Engineer: A phenylalanine sits on a helix of the target, the archaeal DNA/RNA-binding protein Alba, at the site a nanobody is modelled to cover.

The target sequence: MAEESQVMIGKKPVMNYVVACLTAFNSGAKRVVVKARGRSISRAVDVVELLRRAFLKDLNIEKIEIGTQEMSSPDRPKTNVSTIEISLTKKE

The starting nanobody: QVQLQESGGGLVQAGGSLRLSCAASGTSVNDNLFGWYRQAPGKEREFVATIFGDVLPFYADSVKGRFTISRDNAKNTVYLQMNSLKPEDTAVYYCAVILRRYSDKMYWGQGTQVTVSS

Co-folded model of the target and the binder:
């Protein structure tokens, strides 16, 4: 049975998101998807690389998806924001 | 400046127990990611256990159920309780910290030798 957890990268320190990923795996998740947009994209890569080099040397990057999200609000012009989703699995 | 001092290593018979201590200065054990790593002769340094804030600790598969990481915020110290020790646990054990705000660096202690005889 595959269980998936998602981690949305925001403005907290990179370490908080690394810990979230470790907690998800420790709780039984089979897949963790690290999601980010705009300026947080580099932080998402930082999270994945720290996770791999410090904790899970056999971490598998199953998939990397990039895309665009259109952002709008009533008092702002439309903008396009780049997105990334990085799917991670542990080797068993 | 960050300083980590390990203690508690030694010689122990297989099946025995040891408790390692890592006294930290220049950084807080409550606010940063502390961990234990080990290096056996001729092998690469490997991850053992980590603790961060109030979240559950994380362990390498090889030590799950035998080792417990903990901290004492008042003493600014991290511990590794090692039970059911095996000869393959023989290594120099290092305390390390990754700072929450500067995660591109790991700071290391000098290590403490653990030798498990059969």
């Amino acid at each position: 049975m595959a269980e998936e957890s998602q981690v949305m990268i925001g403005k907290k320190p990179v370490m908080n998101y690394v810990v979230a990923c470790l907690t998800a795996f420790n709780s039984g998740a089979k897949r963790v998807v690290v999601k980010a947009r705009g300026r947080s994209i580099s932080r998402a890569v930082d999270v994945v690389e720290l996770l791999r080099r410090a904790f899970l040397k056999d971490l598998n990057i199953e998939k990397i998806e990039i895309g665009t999200q259109e952002m709008s609000s009533p008092d702002r012009p439309k903008t396009n924001v780049s997105t990334i989703e990085i799917s991670l699995t542990k080797k068993e | 400046q960050v300083q980590l001092q390990e203690s508690g290593g030694g010689l122990v018979q297989a099946g025995g127990s040891l408790r390692l201590s890592c006294a930290a200065s220049g950084t807080s054990v409550n606010d940063n990611l502390f961990g234990w790593y080990r290096q056996a002769p001729g092998k690469e340094r490997e991850f053992v256990a980590t603790i961060f804030g109030d979240v559950l600790p994380f362990y390498a598969d090889s030590v799950k159920g035998r080792f417990t990481i903990s901290r004492d915020n008042a003493k600014n110290t991290v511990y590794l309780q090692m039970n059911s020790l095996k000869p393959e646990d023989t290594a120099v054990y290092y305390c390390a910290v990754i700072l929450r705000r500067y995660s591109d660096k790991m700071y290391w202690g000098q290590g403490t030798q653990v030798t498990v005889s059969s």

How does that ring meet the binder?

Analyst: It is the target's Phe55, and binder Leu33, Phe47, Thr50 and Ile98 gather around it. Every structure and outcome here is computed, and none has been checked by experiment. Numbering runs sequentially along each chain rather than by an antibody scheme.

Engineer: The first trial puts threonine in place of the binder's Phe52, in CDR2.

Analyst: Computed binding goes down sharply. Phe52 lies against the target's Met15 and Val19, while the variant has no reliable placement. A small, polar side chain probably cannot cover that hydrophobic patch.

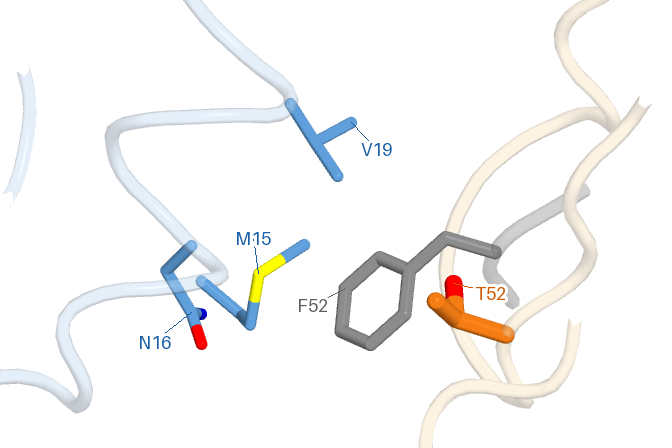
Threonine in place of Phe52 near target Met15, Asn16 and Val19, with the old side chain gray, the new one orange and target residues blue. These views use one predicted model apiece and draw its polar contacts as dashes; the description keeps to bonds found in a majority of the models.

Engineer: What about methionine in place of Phe52, with valine in place of Ile98 in CDR3?

Analyst: That is a large predicted loss. Ile98 normally rests on the target's Met15 and Phe55, so both substitutions alter the packing around Met15, and the complex becomes uncertain. Both remain hydrophobic, which suggests shape matters too, but their effects cannot be separated.

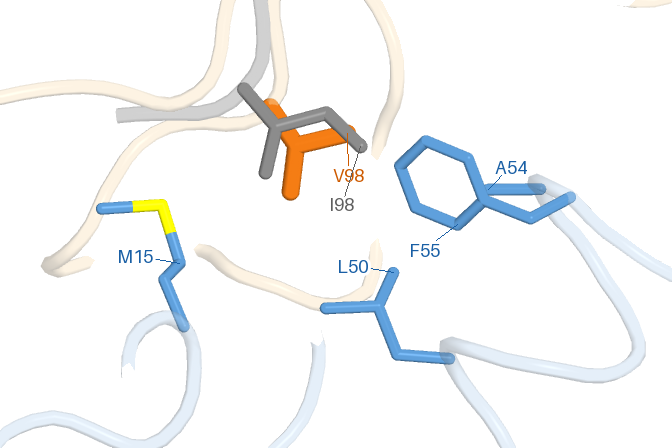
Valine in place of Ile98, with target Met15, Leu50, Ala54 and Phe55.

Engineer: And tryptophan in place of Phe58, in CDR2?

Analyst: It underperforms badly in silico. Phe58 nestles against the target's Leu22 and Leu56, whereas the variant finds no dependable position. The larger ring may not fit.

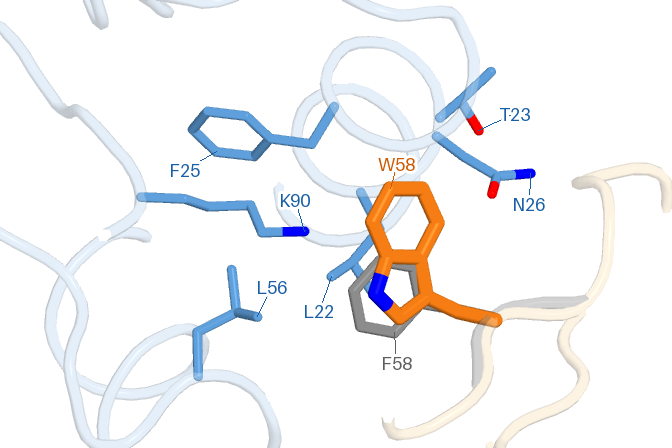
Tryptophan in place of Phe58, laid onto the earlier pose, near target Leu22, Phe25 and Leu56.

Engineer: How does serine in place of Phe52 fare?

Analyst: It is far less likely to bind, by the model. As with threonine, the ring over the target's Met15 and Val19 is gone and the placement is doubtful. The starting design remains the running best.

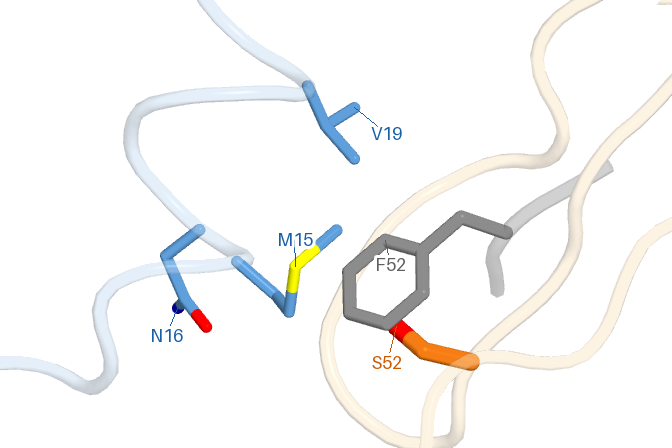
Serine in place of Phe52, with target Met15, Asn16 and Val19.

Engineer: What does glutamate in place of Arg101 do in CDR3?

Analyst: Predicted affinity increases, and this becomes the running best. The arginine has no lasting contact, and the glutamate only grazes the target's Pro13, which explains little. Reversing the charge might suit the target's nearby Lys11 and Lys12, though no salt bridge to them appears.

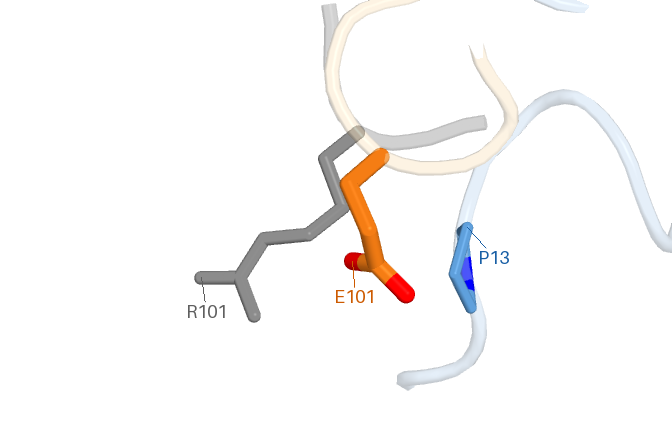
Glutamate in place of Arg101, with target Pro13.

Engineer: Next comes tyrosine in place of Arg100, with aspartate in place of the new Glu101.

Analyst: The pair outperforms the running best in silico, and both are kept. Arg100 only brushes the target's Pro13, Met15 and Asn16, while tyrosine settles against them. Asp101 skims Pro13 as glutamate does. Binder Tyr102 gains packing on target Lys12 and a hydrogen bond to the Lys11 backbone, and binder Pro57 gains a backbone hydrogen bond to target Asn26, although binder Asp61 loses a salt bridge to target Lys90. The new ring plausibly helps seat the loop, but neither substitution is isolated.

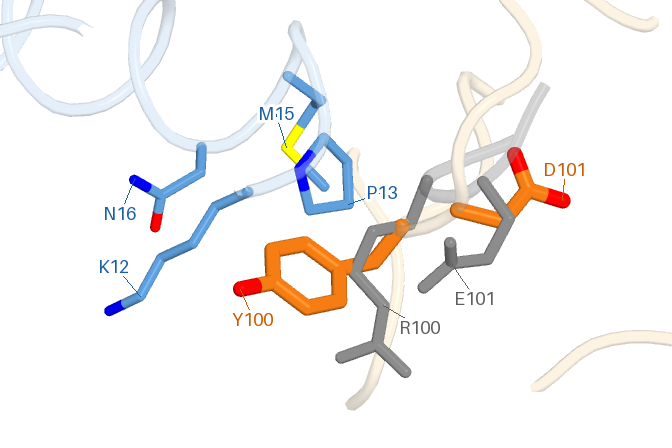
Tyrosine in place of Arg100 and aspartate in place of Glu101, with target Lys12, Pro13, Met15 and Asn16.

Engineer: Suppose glycine goes in place of Ile98, and aspartate in place of Tyr102.

Analyst: Computed binding drops steeply. Ile98 reaches the target's Met15, Leu50 and Phe55, but glycine hardly meets even Met15. Asp102 gives up the tyrosine's hold on target Lys11, Lys12 and Pro13, and binder Phe52 loses Met15. Either substitution could account for the decline.

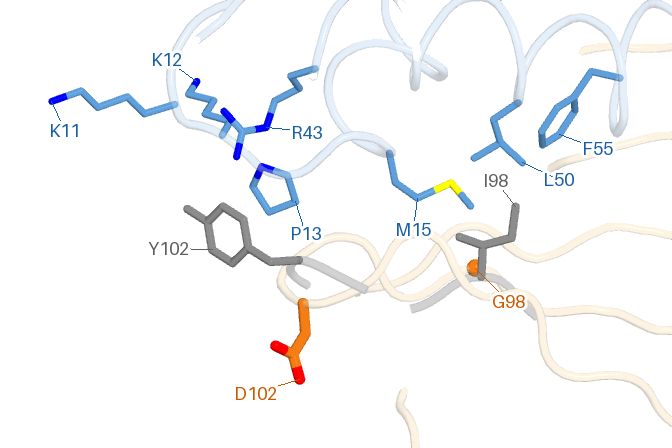
Glycine in place of Ile98 and aspartate in place of Tyr102, with target residues including Lys11, Lys12, Met15 and Phe55.

Engineer: What happens with tryptophan in place of Thr50, in CDR2?

Analyst: The predicted loss is large. Threonine touches the target's Phe55, and tryptophan adds Val19 and Leu22, but binder Phe52 comes away from Met15. The extra bulk seems to disturb its neighbor's packing.

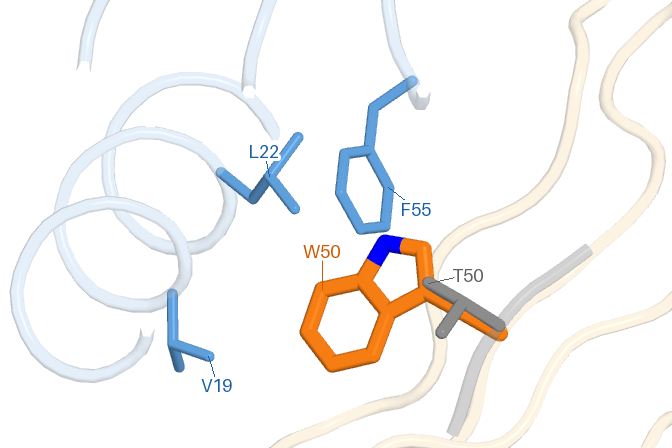
Tryptophan in place of Thr50, with target Val19, Leu22 and Phe55.

Engineer: And valine in place of Leu99, in CDR3?

Analyst: Predicted affinity decreases. Either side chain only skirts the target's Met15, so the differences lie elsewhere: binder Tyr100 loses target Asn16, Tyr102 loses Lys12, and Pro57 loses its hydrogen bond to Asn26. Leucine may help shape the loop.

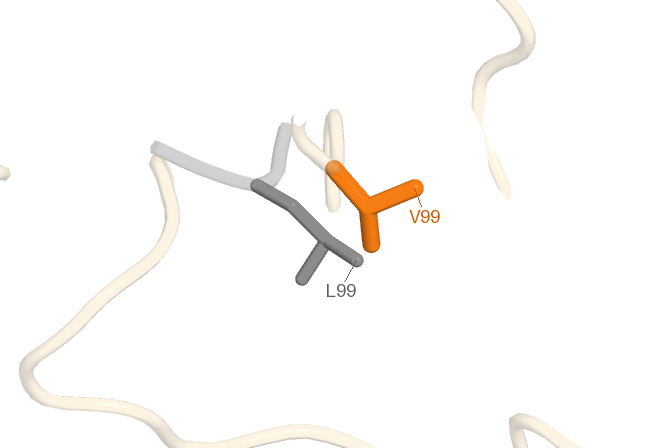
Valine in place of Leu99, with no target residue close enough to draw.

Engineer: How about phenylalanine in place of Leu99, with asparagine in place of Tyr100?

Analyst: Together they underperform in silico. Phe99 loses leucine's faint touch on target Met15, Asn100 keeps Pro13 and Met15 but drops Asn16, and binder Tyr102 leaves Lys12. Salt bridges form from binder Asp61 to target Lys90 and from binder Asp104 to target Arg53, yet apparently do not compensate. Which substitution costs more is unclear.

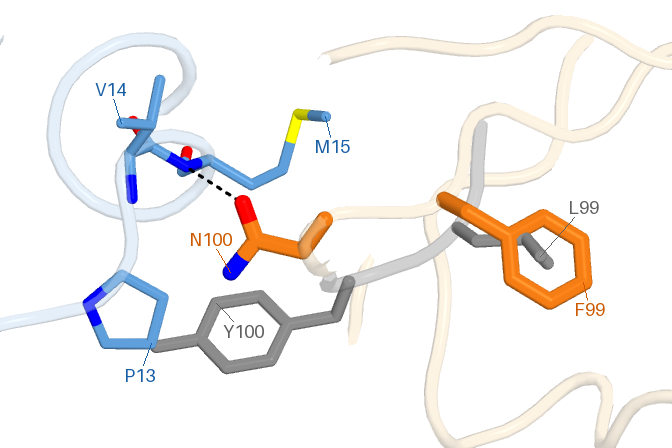
Phenylalanine in place of Leu99 and asparagine in place of Tyr100, the old binder laid onto the new pose, with target Pro13, Val14 and Met15.

Engineer: What comes of arginine in place of Pro57, in CDR2?

Analyst: It is more likely to bind, by the model, and becomes the running best. Both residues hydrogen-bond to the target's Asn26 through their backbone, so the contacts do not explain the gain. Removing proline's rigid ring might let the loop relax.

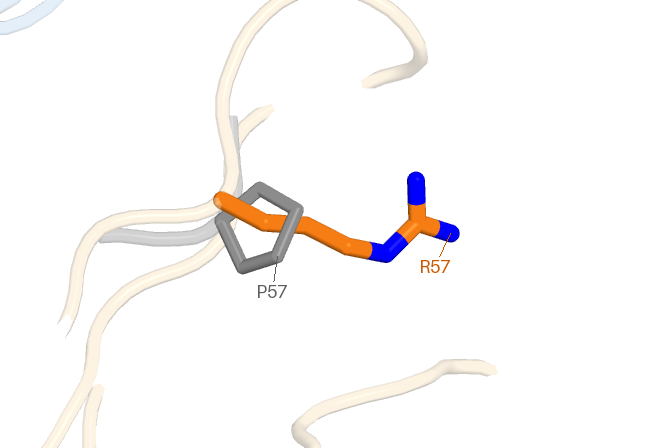
Arginine in place of Pro57, with no target residue close enough to draw.

Engineer: And proline in place of Ile98?

Analyst: Computed binding falls a long way. Isoleucine's contacts with the target's Met15 and Phe55 vanish, and binder Leu33 also loses Phe55. Proline probably lacks the reach and may bend the strand.

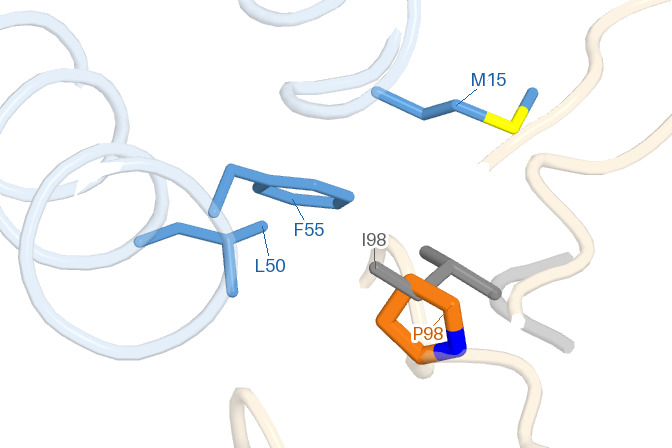
Proline in place of Ile98, with target Met15, Leu50 and Phe55.

Engineer: What about tyrosine in place of Asp104, in CDR3?

Analyst: Predicted affinity is essentially unchanged, so Asp104 stays. Aspartate just reaches the target's Arg53, while tyrosine lies against Val14, Met15 and Leu50. Binder Tyr100 loses target Pro13, however, so the changes may cancel.

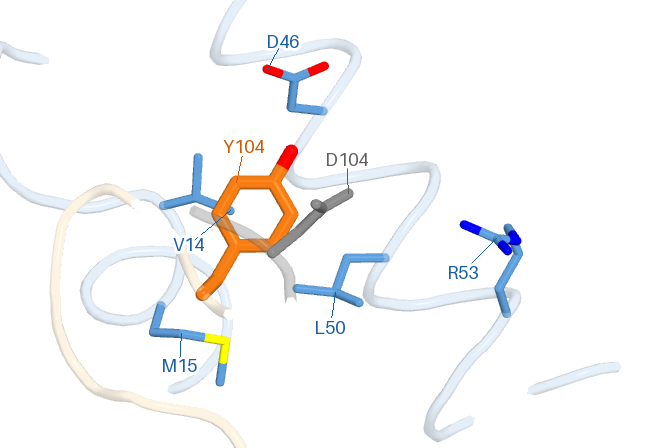
Tyrosine in place of Asp104, with target Val14, Met15, Leu50 and Arg53.

Engineer: How does aspartate in place of Phe58 do?

Analyst: It brings a heavy predicted loss. The ring contacts the target's Leu22, Asn26 and Leu56, and without it the arrangement is uncertain. Burying a charge against leucines is costly, and the tryptophan result suggests that size matters here as well.

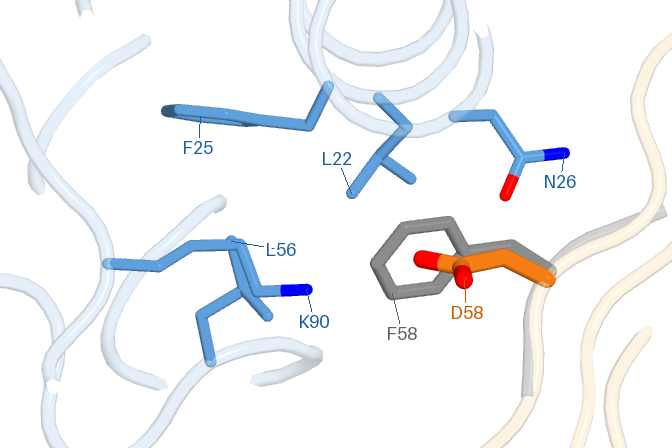
Aspartate in place of Phe58, laid onto the earlier pose, near target Leu22, Asn26 and Leu56.

Engineer: And arginine in place of the binder's own Leu56, in CDR2?

Analyst: That is much less likely to bind, by the model. The leucine leans on the target's Val19 and Leu22, and the variant cannot be placed with confidence. A long, charged side chain presumably suits this greasy helix face poorly.

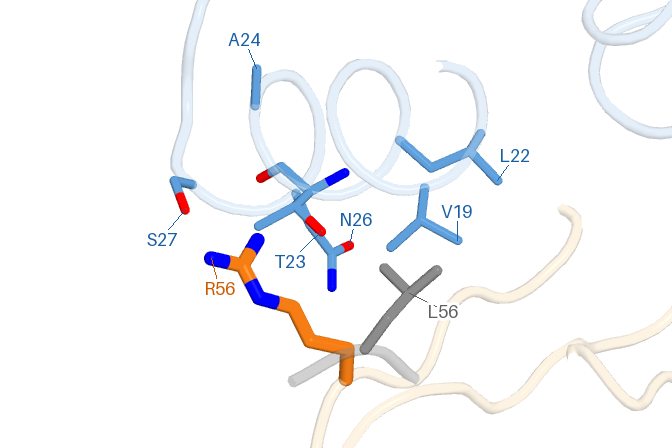
Arginine in place of binder Leu56, laid onto the earlier pose, near target Val19, Leu22 and Thr23.

Engineer: Consider histidine in place of Leu33 in CDR1, with tyrosine in place of Met106 in CDR3.

Analyst: Predicted affinity decreases greatly. Leu33 spans the target's Met15 and Phe55, Met106 lightly touches Ala54, and the variant has no trustworthy placement. A polar ring in the hydrophobic center is a plausible cause, but the tyrosine may contribute.

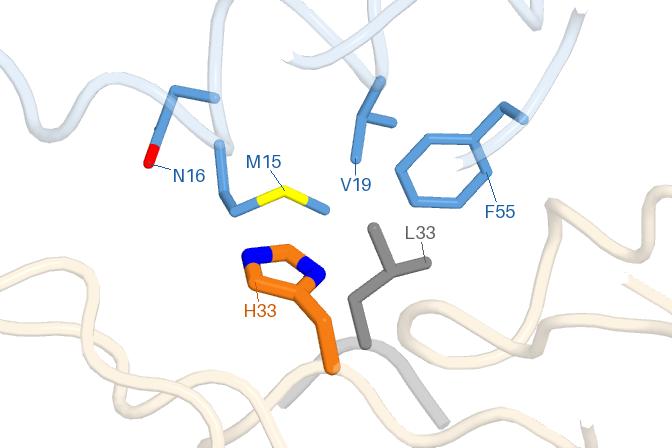
Histidine in place of Leu33, with target Met15, Asn16, Val19 and Phe55.

Engineer: What of aspartate in place of Tyr102, with valine in place of Lys105, both in CDR3?

Analyst: The variant underperforms by a wide margin in silico. In this comparison neither position holds the target, before or after, yet the binder shifts. Its Leu33 and Ile98 lose target Phe55, its Phe58 trades target Leu56 for Phe25 and Phe55, and its Tyr37 picks up target Leu56. The effect seems indirect, perhaps through loop shape, and cannot be assigned to either substitution.

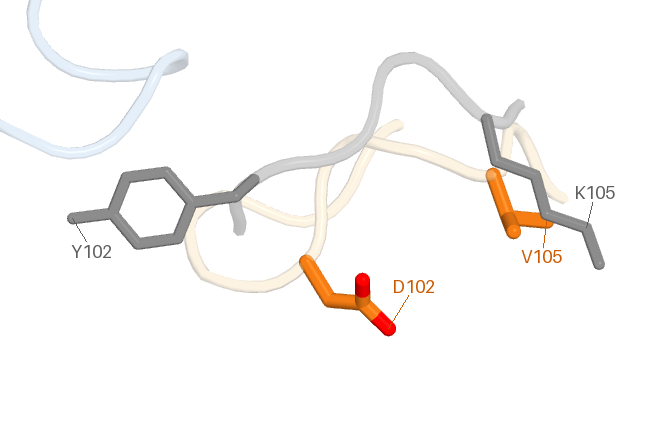
Aspartate in place of Tyr102 and valine in place of Lys105, the old binder laid onto the new pose, with no target residue close enough to draw.

Engineer: Which design is best overall?

Analyst: The one carrying Arg57, Tyr100 and Asp101. Its computed binding is far above the starting design's, and its interface is modelled with confidence.

Its sequence: QVQLQESGGGLVQAGGSLRLSCAASGTSVNDNLFGWYRQAPGKEREFVATIFGDVLRFYADSVKGRFTISRDNAKNTVYLQMNSLKPEDTAVYYCAVILYDYSDKMYWGQGTQVTVSS

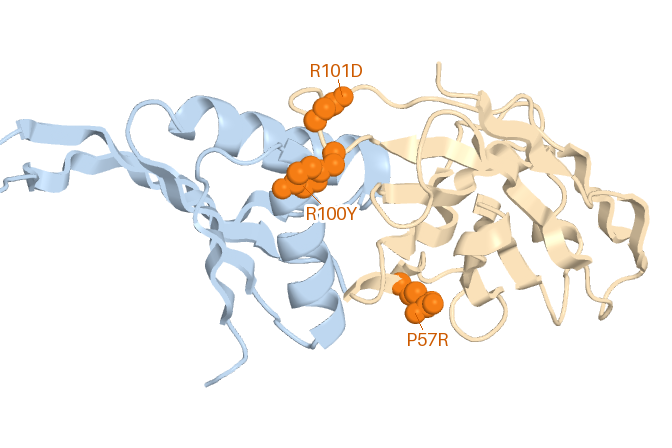
The final complex, with the target pale blue, the binder pale orange and the side chains that differ from the start as orange spheres.

Engineer: So what does this target want from a binder?

Analyst: The predictions favor closely fitted hydrophobic side chains over the target's Met15, Val19, Leu22, Phe55 and Leu56. On the binder, that means phenylalanine at 52 and 58, aliphatic Leu33, Leu56 and Ile98, and a compact Thr50 alongside Phe47. Hydrogen bonds border this core, from binder Tyr37 to the target's Ala54 backbone and from the binder's Arg57 backbone to target Asn26. In CDR3, the favored combination is leucine at 99, tyrosine at 100 over target Pro13 and Met15, and an acidic residue at 101.

The predictions argue against shrinking core side chains, placing charge among them, or putting tryptophan at 50 or 58. New contacts tend not to pay when they displace existing packing.